Scientist: A glutamate on a loop between a helix and a strand marks this site on the antibiotic biosynthesis monooxygenase from Neokomagataea. The binder is an antibody Fv.

The target sequence is: MSHAVHVVAIIRVTPERAPELEAELARCLRDTRKEEGSVSYQISKDLEDIGRFTAVEEWASQAAFEAHLKAPHFQALAALSEKLEAKLDIMQLQPLDPAA

The starting heavy and light chains are: VH: QVQLQESGPGLVKPSETLSLTCTVSGGSISSANHSWVRQPPGKGLEWIGYIDEDGDAYYNPSLKSRLTISVDMSKSQFSLTLSSATAADTAVYYCARGPAFIFFSDFAYWGQGTLVTVSS VL: DIVMTQSPLSLPVTPGEPASISCRSSQSLQPGGGLLRLAWYLQKPGQSPQLLIYLGSIQLSGVPDRFSGSGSGTDFTLKISRVEAEDVGVYYCMQGGTNPPTFGQGTRLEIK

The two are predicted to dock like this:
Amino acid sequence: MSHAVHVVAIIRVTPERAPELEAELARCLRDTRKEEGSVSYQISKDLEDIGRFTAVEEWASQAAFEAHLKAPHFQALAALSEKLEAKLDIMQLQPLDPAA
Amino acid sequence: QVQLQESGPGLVKPSETLSLTCTVSGGSISSANHSWVRQPPGKGLEWIGYIDEDGDAYYNPSLKSRLTISVDMSKSQFSLTLSSATAADTAVYYCARGPAFIFFSDFAYWGQGTLVTVSS
Amino acid sequence: DIVMTQSPLSLPVTPGEPASISCRSSQSLQPGGGLLRLAWYLQKPGQSPQLLIYLGSIQLSGVPDRFSGSGSGTDFTLKISRVEAEDVGVYYCMQGGTNPPTFGQGTRLEIK
Repeated sequence: MSHAVHVVAIIRVTPERAPELEAELARCLRDTRKEEGSVSYQISKDLEDIGRFTAVEEWASQAAFEAHLKAPHFQALAALSEKLEAKLDIMQLQPLDPAA
Repeated sequence: QVQLQESGPGLVKPSETLSLTCTVSGGSISSANHSWVRQPPGKGLEWIGYIDEDGDAYYNPSLKSRLTISVDMSKSQFSLTLSSATAADTAVYYCARGPAFIFFSDFAYWGQGTLVTVSS
Repeated sequence: DIVMTQSPLSLPVTPGEPASISCRSSQSLQPGGGLLRLAWYLQKPGQSPQLLIYLGSIQLSGVPDRFSGSGSGTDFTLKISRVEAEDVGVYYCMQGGTNPPTFGQGTRLEIK
């Protein structure tokens, strides 16, 4: 039985480069939501830092998340991020269980 | 295109300090982690340490007491010093750089390497 | 430190045939699950190492499809589906999830 995978990613770029990154993030967001293993996927702009974007993600399995990392739309984002010298931090998370 | 080039003396006397510099071109030194990795002749690879985009250095515990890694942002260079050199420090020294994504020690870019011999 | 152990240390291969290199870690690289921070490098004769595979199974852009990585926990494998003459060199696995990052001792792939 596969376990859900929870991810937060933070992407930072200089303010001058943020509009170009945002356009690619919007494309990646649309294509990622079409992936079979995407349970939820949202990318948001930071209201106090125009160069920061946050992705909140849930994947049906580790295999689904790993398939996402190989997808053409993710690879395109990675290539642009390298060109723009953007910094990406990825955290894979365990949700806290409220039933103690 | 990001390129890395090591420079420094190829010969160091025992007990003296080994010093190397890596020059980064084609990309900003502050946009990635940069590492030193060494390889004794005919042997495997050993990670020495890295410096992050904020200028904070992290060291292999086995070398930490003798090791300093620093960055000069204005020259686009980062440097290695290893004090109290011994014959065991004879190796090819590589500088390396990670990709834009944060993978702790993935080294997507490497310099050519420079041999440093510690004469015994 | 996490010890990375490769086998075989020497791997003679006939061109066109498959090759498989094993890497085993002294403790799990996925304690509690999560991302597998394991990489594979090739060092061709006289050259610097080059990254082939990261996160256990993801090919770096430009790496031929014949290279694939697999495994989890403590057991990892690099496969070359059809060895070509340009694949000659020493292959290293490396873990990057626990400081210090550590390399396997290397597997020398040779054409026989």

Colleague: That glutamate is E85. Target residues carry no prefix, while H: and L: mark the antibody chains, each numbered sequentially. Every structure and verdict here comes from computation, with nothing measured. Each round is compared with the working design, the best so far.

Scientist: The first round is H:I102->L/L:L55->N. H:I102, in CDR-H3, rests against L88, and L:L55, in CDR-L2, grazes L69. Would you expect this to help engagement?

Colleague: No, it should hinder predicted engagement severely. No reliable pose emerges. Altered branching or a polar amide beside these leucines could be responsible.

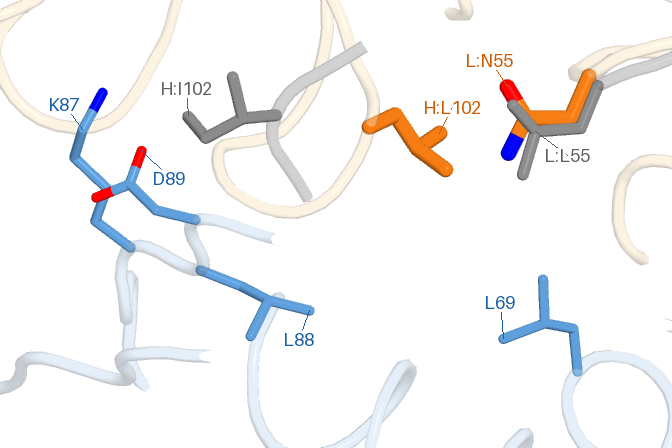
H:I102->L/L:L55->N on the earlier pose near L69 and L88, with old side chains gray, new ones orange and target residues blue. These views use one predicted model apiece and draw its polar contacts as dashes; the description keeps to bonds found in a majority of the models.

Scientist: In H:A100->S/H:F101->G/L:G33->N, H:A100 makes a backbone hydrogen bond to E82, H:F101 contacts F74, A78 and L88, and L:G33 has no regular partner. Does the binder stick better?

Colleague: No, predicted binding is far worse, and the complex cannot be placed with confidence. I suspect the missing ring, since glycine cannot cover that hydrophobic patch, but three residues change together.

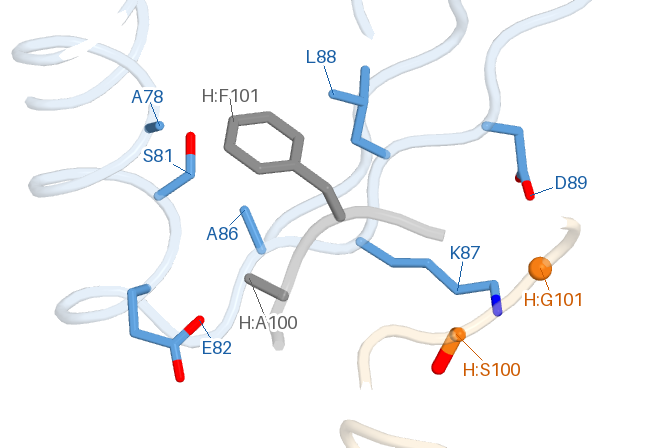
H:F101->G and H:A100->S on the earlier pose near A78, E82 and L88.

Scientist: Assess H:S31->A/H:A100->S. H:S31, in CDR-H1, leans on E85, and H:A100 has that backbone bond to E82.

Colleague: It is predicted to gain affinity and becomes the working design. Both contacts persist, and H:S100 also touches E85. The slightly larger side chain may fit more closely, though either substitution could contribute.

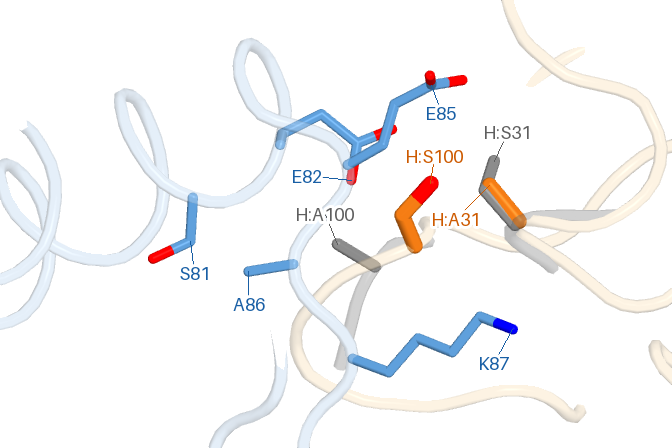
H:A100->S and H:S31->A beside E82 and E85.

Scientist: H:F101 now lies against A78, S81 and L88, its backbone bonded to E82. Should H:F101->T help?

Colleague: No, modelled engagement suffers badly, leaving no trustworthy pose. This isolates the position: threonine is probably too small and polar to replace the ring.

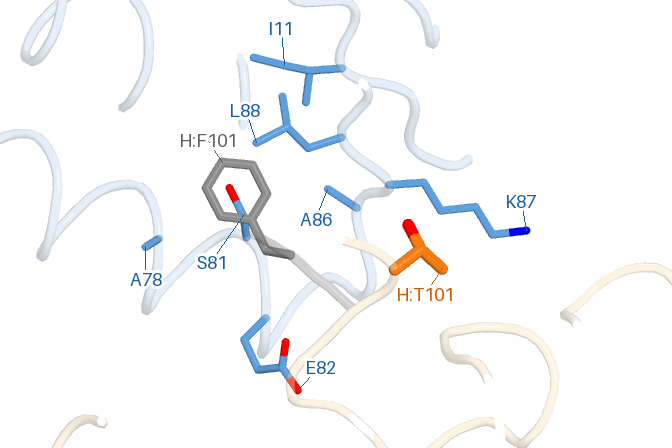
H:F101->T on the earlier pose near A78, S81 and L88.

Scientist: In CDR-H3, H:R97 forms a salt bridge with E85 and H:Y109 hydrogen-bonds to E82. Does H:R97->K/H:Y109->P improve binding?

Colleague: No, the prediction is much worse, with no dependable arrangement. Lysine keeps the charge but lacks arginine's forked tip, and proline may distort the loop's base. Either could matter.

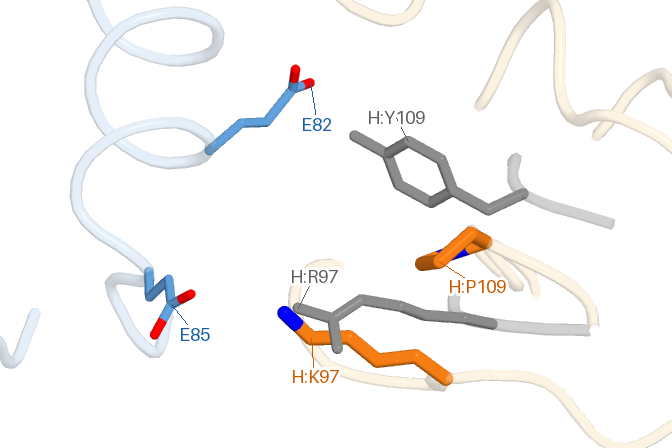
H:R97->K/H:Y109->P near E82 and E85.

Scientist: Gain or loss for H:G27->V/H:S100->G? H:G27 brushes E85, while H:S100 touches E85 and bonds to E82.

Colleague: An expected loss of affinity. H:V27 still brushes E85, but H:G100 loses its contacts and the pose shifts. H:F103 reaches F74, while the H:R97 salt bridge breaks and H:F101 leaves A78 and L88. Glycine may loosen the loop here, though valine's share is unknown.

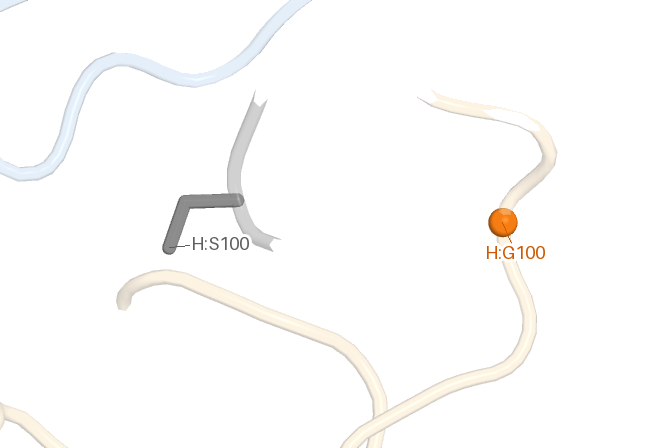
H:S100->G with the old binder laid onto the new pose and no target residue close enough to draw.

Scientist: Take H:S100->T/H:F104->Q. The serine contacts E82 and E85, and the phenylalanine has no consistent partner. Would that help?

Colleague: Yes, it should help predicted engagement, and both carry forward. H:T100 keeps those contacts and adds hydrogen bonds to E82 and the A86 backbone, while H:Q104 stays unengaged. Threonine's branch may orient its hydroxyl, although its effect isn't isolated.

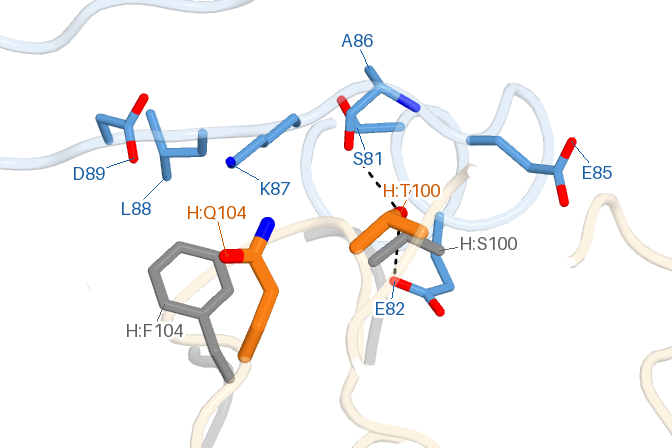
H:S100->T/H:F104->Q near E82, E85 and A86.

Scientist: H:R97 pairs with E85, and H:Y109 both touches and bonds to E82. Does H:R97->W/H:Y109->L stick better?

Colleague: No, computed binding falls sharply, and no convincing complex forms. Plausibly, two hydrophobic replacements serve these glutamates poorly.

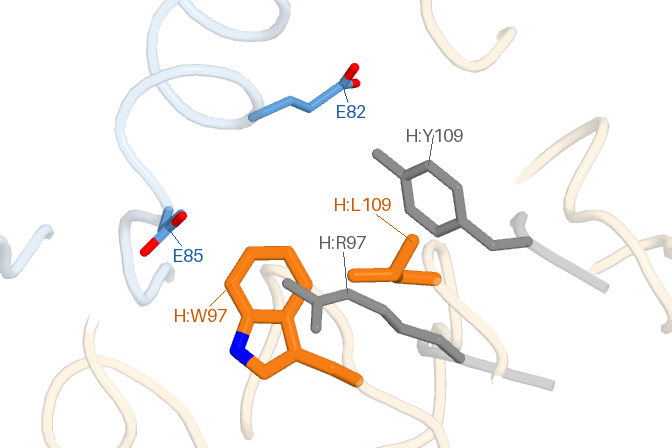
H:R97->W/H:Y109->L near E82 and E85.

Scientist: Assess H:R97->Y/H:F103->L/L:I58->V. The originals contact E85, I90, and the L69 and K70 pair, respectively.

Colleague: A large predicted loss. H:Y97 has no partner, H:L103 touches D89 and I90, and L:V58 moves to F74. New light-chain contacts reach Q92, K70 and E82, but H:A31 leaves E85 and H:T100 loses its E82 bonds. Removing the positive charge may let the interface slide, though blame cannot be assigned.

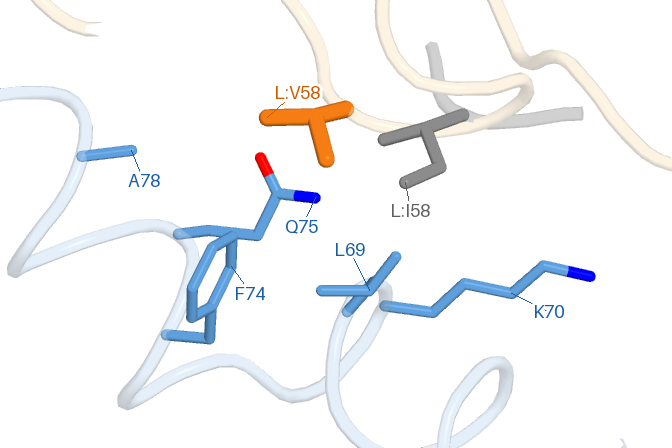
L:I58->V near L69, K70 and F74.

Scientist: H:T100 engages E82, E85 and A86. H:F101 sits among L77, A78, S81, A86 and L88, and bonds to E82. Should H:T100->S/H:F101->G help?

Colleague: No, it should greatly hinder modelled engagement. The pose becomes uncertain. Serine was tolerated earlier, so the lost ring is the likelier cause.

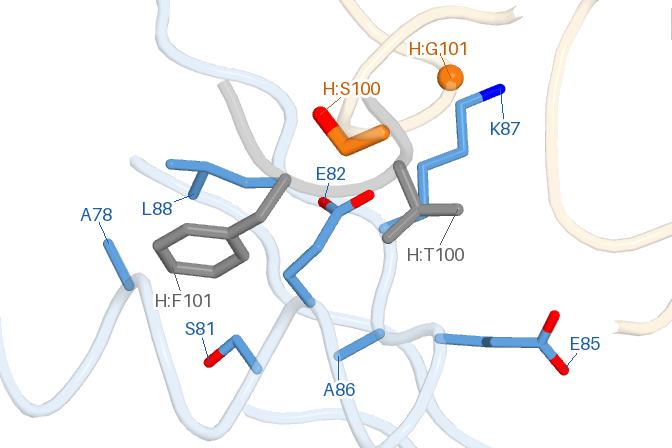
H:F101->G and H:T100->S on the earlier pose near A78, E82 and L88.

Scientist: H:Y109 rests on E82 and hydrogen-bonds to it. Does H:Y109->N improve binding?

Colleague: No, predicted binding is far weaker. H:N109 makes no lasting contact, H:T100 and H:F101 lose their backbone bonds to E82, and H:T100 leaves E85. The tyrosine's bulk probably braces the loop.

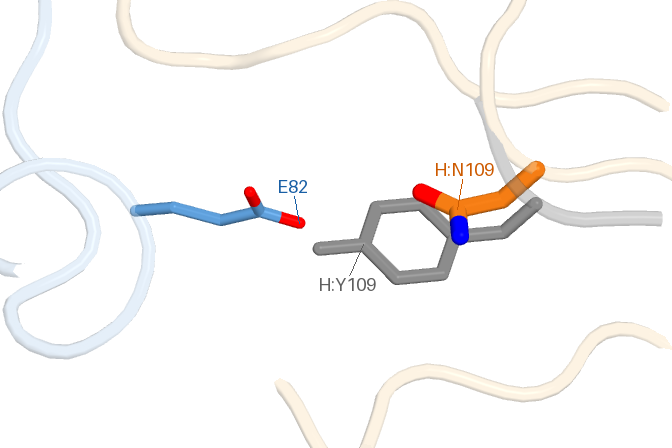
H:Y109->N near E82.

Scientist: H:P99 only skims E82. Is H:P99->G likely to gain or lose affinity?

Colleague: It is predicted to gain, so it stays. Glycine also just skims E82, but H:F103 now touches E82 and H:Q104 bonds to the L88 backbone. Removing proline's constraint may let the loop settle.

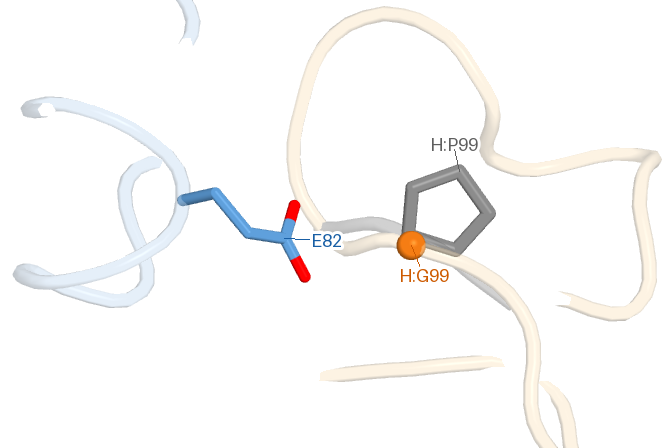
H:P99->G near E82.

Scientist: H:S28, in CDR-H1, makes a backbone hydrogen bond to E85. Would H:S28->A help?

Colleague: No, it should hinder predicted engagement. Alanine keeps that bond, so the contacts don't explain the decline.

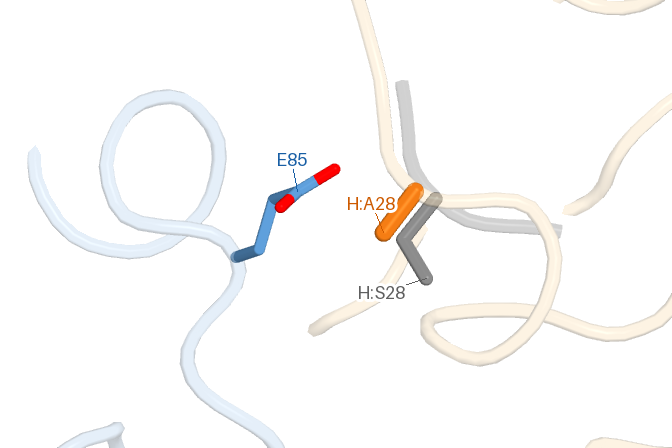
H:S28->A near E85.

Scientist: H:F103 lies against E82. Does H:F103->L make the binder stick better?

Colleague: Yes, modelled binding improves, and leucine joins the working design. It keeps that contact and adds a backbone bond to E82. H:F101 now touches E82, and H:T100 pairs backbone to backbone with L88, although H:T100 and H:Y109 each lose a bond to E82. A smaller side chain may seat the loop better.

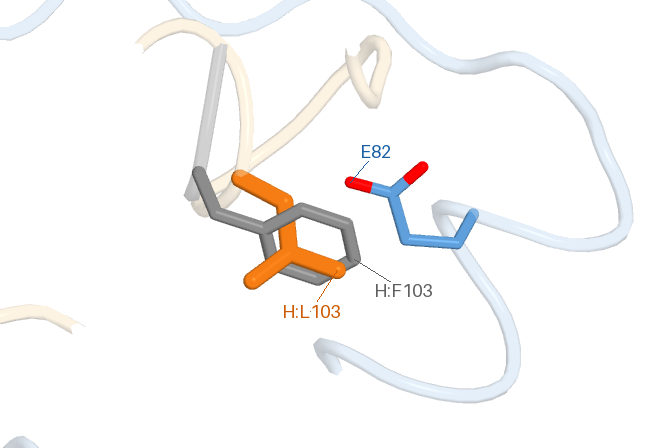
H:F103->L near E82.

Scientist: Assess H:G98->N/L:G33->N/L:P101->R. L:G33, in CDR-L1, grazes Q92, and the other two have no stable target contact.

Colleague: Affinity is predicted to rise, and all three are kept. L:N33 makes a backbone bond to Q92 and L:G34 one to Q62, while H:F101 leaves L77. H:N98 and L:R101 remain unengaged. Better CDR-L1 placement may explain it, but no single substitution earns the credit.

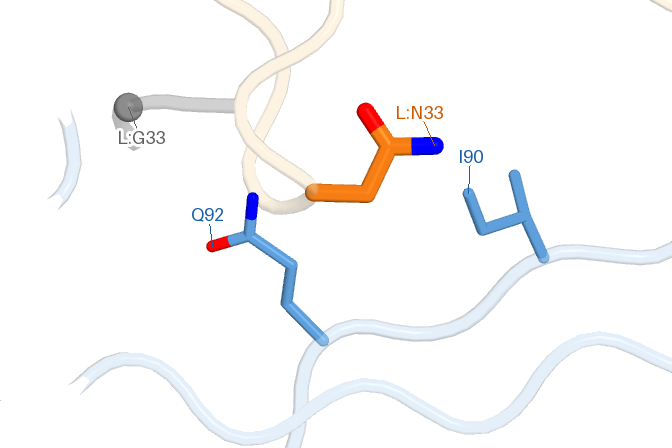
L:G33->N near I90 and Q92, with the old binder laid onto the new pose.

Scientist: H:G99 lightly touches E82. Would you expect H:G99->R to help?

Colleague: No, predicted engagement is far poorer. Arginine presses against E82 without a salt bridge. H:T100 and H:Y109 regain their E82 bonds and H:F101 regains L77, but H:T100 loses its L88 pairing and H:F101 leaves I11 and E82. With glycine beating both proline and arginine, this position seems to need room or flexibility.

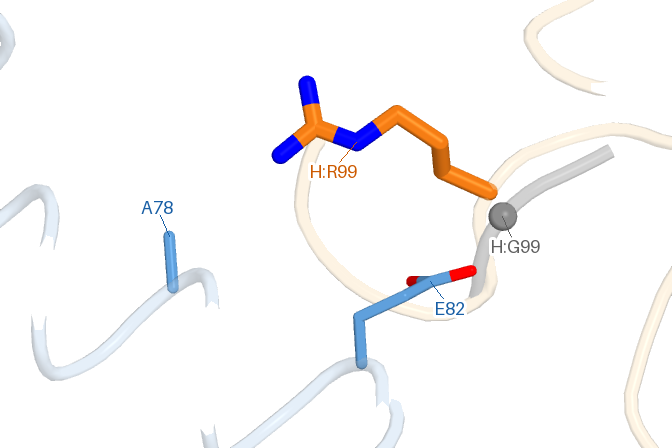
H:G99->R near A78 and E82.

Scientist: Which design comes out best overall?

Colleague: The one from round fifteen, predicted to bind far better than the start, with a confidently modelled interface. It carries H:S31->A/H:G98->N/H:P99->G/H:A100->T/H:F103->L/H:F104->Q/L:G33->N/L:P101->R.

Its sequences are: VH: QVQLQESGPGLVKPSETLSLTCTVSGGSISAANHSWVRQPPGKGLEWIGYIDEDGDAYYNPSLKSRLTISVDMSKSQFSLTLSSATAADTAVYYCARNGTFILQSDFAYWGQGTLVTVSS VL: DIVMTQSPLSLPVTPGEPASISCRSSQSLQPGNGLLRLAWYLQKPGQSPQLLIYLGSIQLSGVPDRFSGSGSGTDFTLKISRVEAEDVGVYYCMQGGTNPRTFGQGTRLEIK

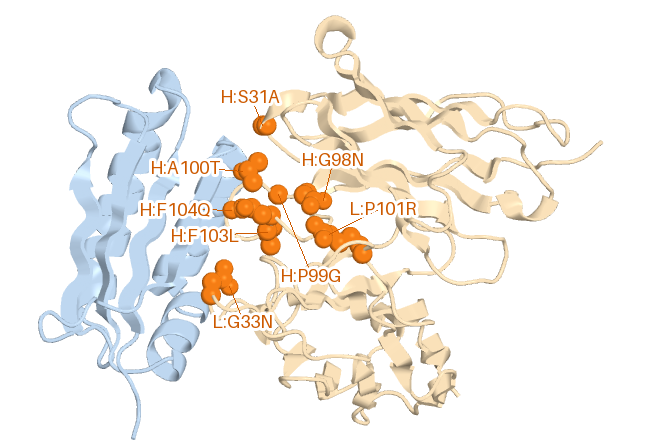
The whole final complex, with the target pale blue, the binder pale orange and side chains that differ from the start as orange spheres.

Scientist: What does this target want from a binder?

Colleague: The predictions favor a CDR-H3 that offers backbone hydrogen bonds to E82 and L88, with the large hydrophobic ring of H:F101 against I11, A78 and L88. Around it, they favor flexible H:G99, a small hydroxyl-bearing residue like H:T100, and leucine at H:103. H:Y109 appears to matter more as a support than for its own hydrogen bond.

E85 is best served by H:R97 and H:S28, though the arginine is never changed alone. H:E53 pairs with K87, H:I102 covers F74, L:I58 rests on L69 and K70, and CDR-L1 reaches Q62, I90 and Q92.

The predictions argue against shrinking H:F101 or H:Y109, crowding H:99, and probably against giving up H:R97 or placing glycine at H:100. They also warn that an added contact can accompany a worse design when the loop loses its fit.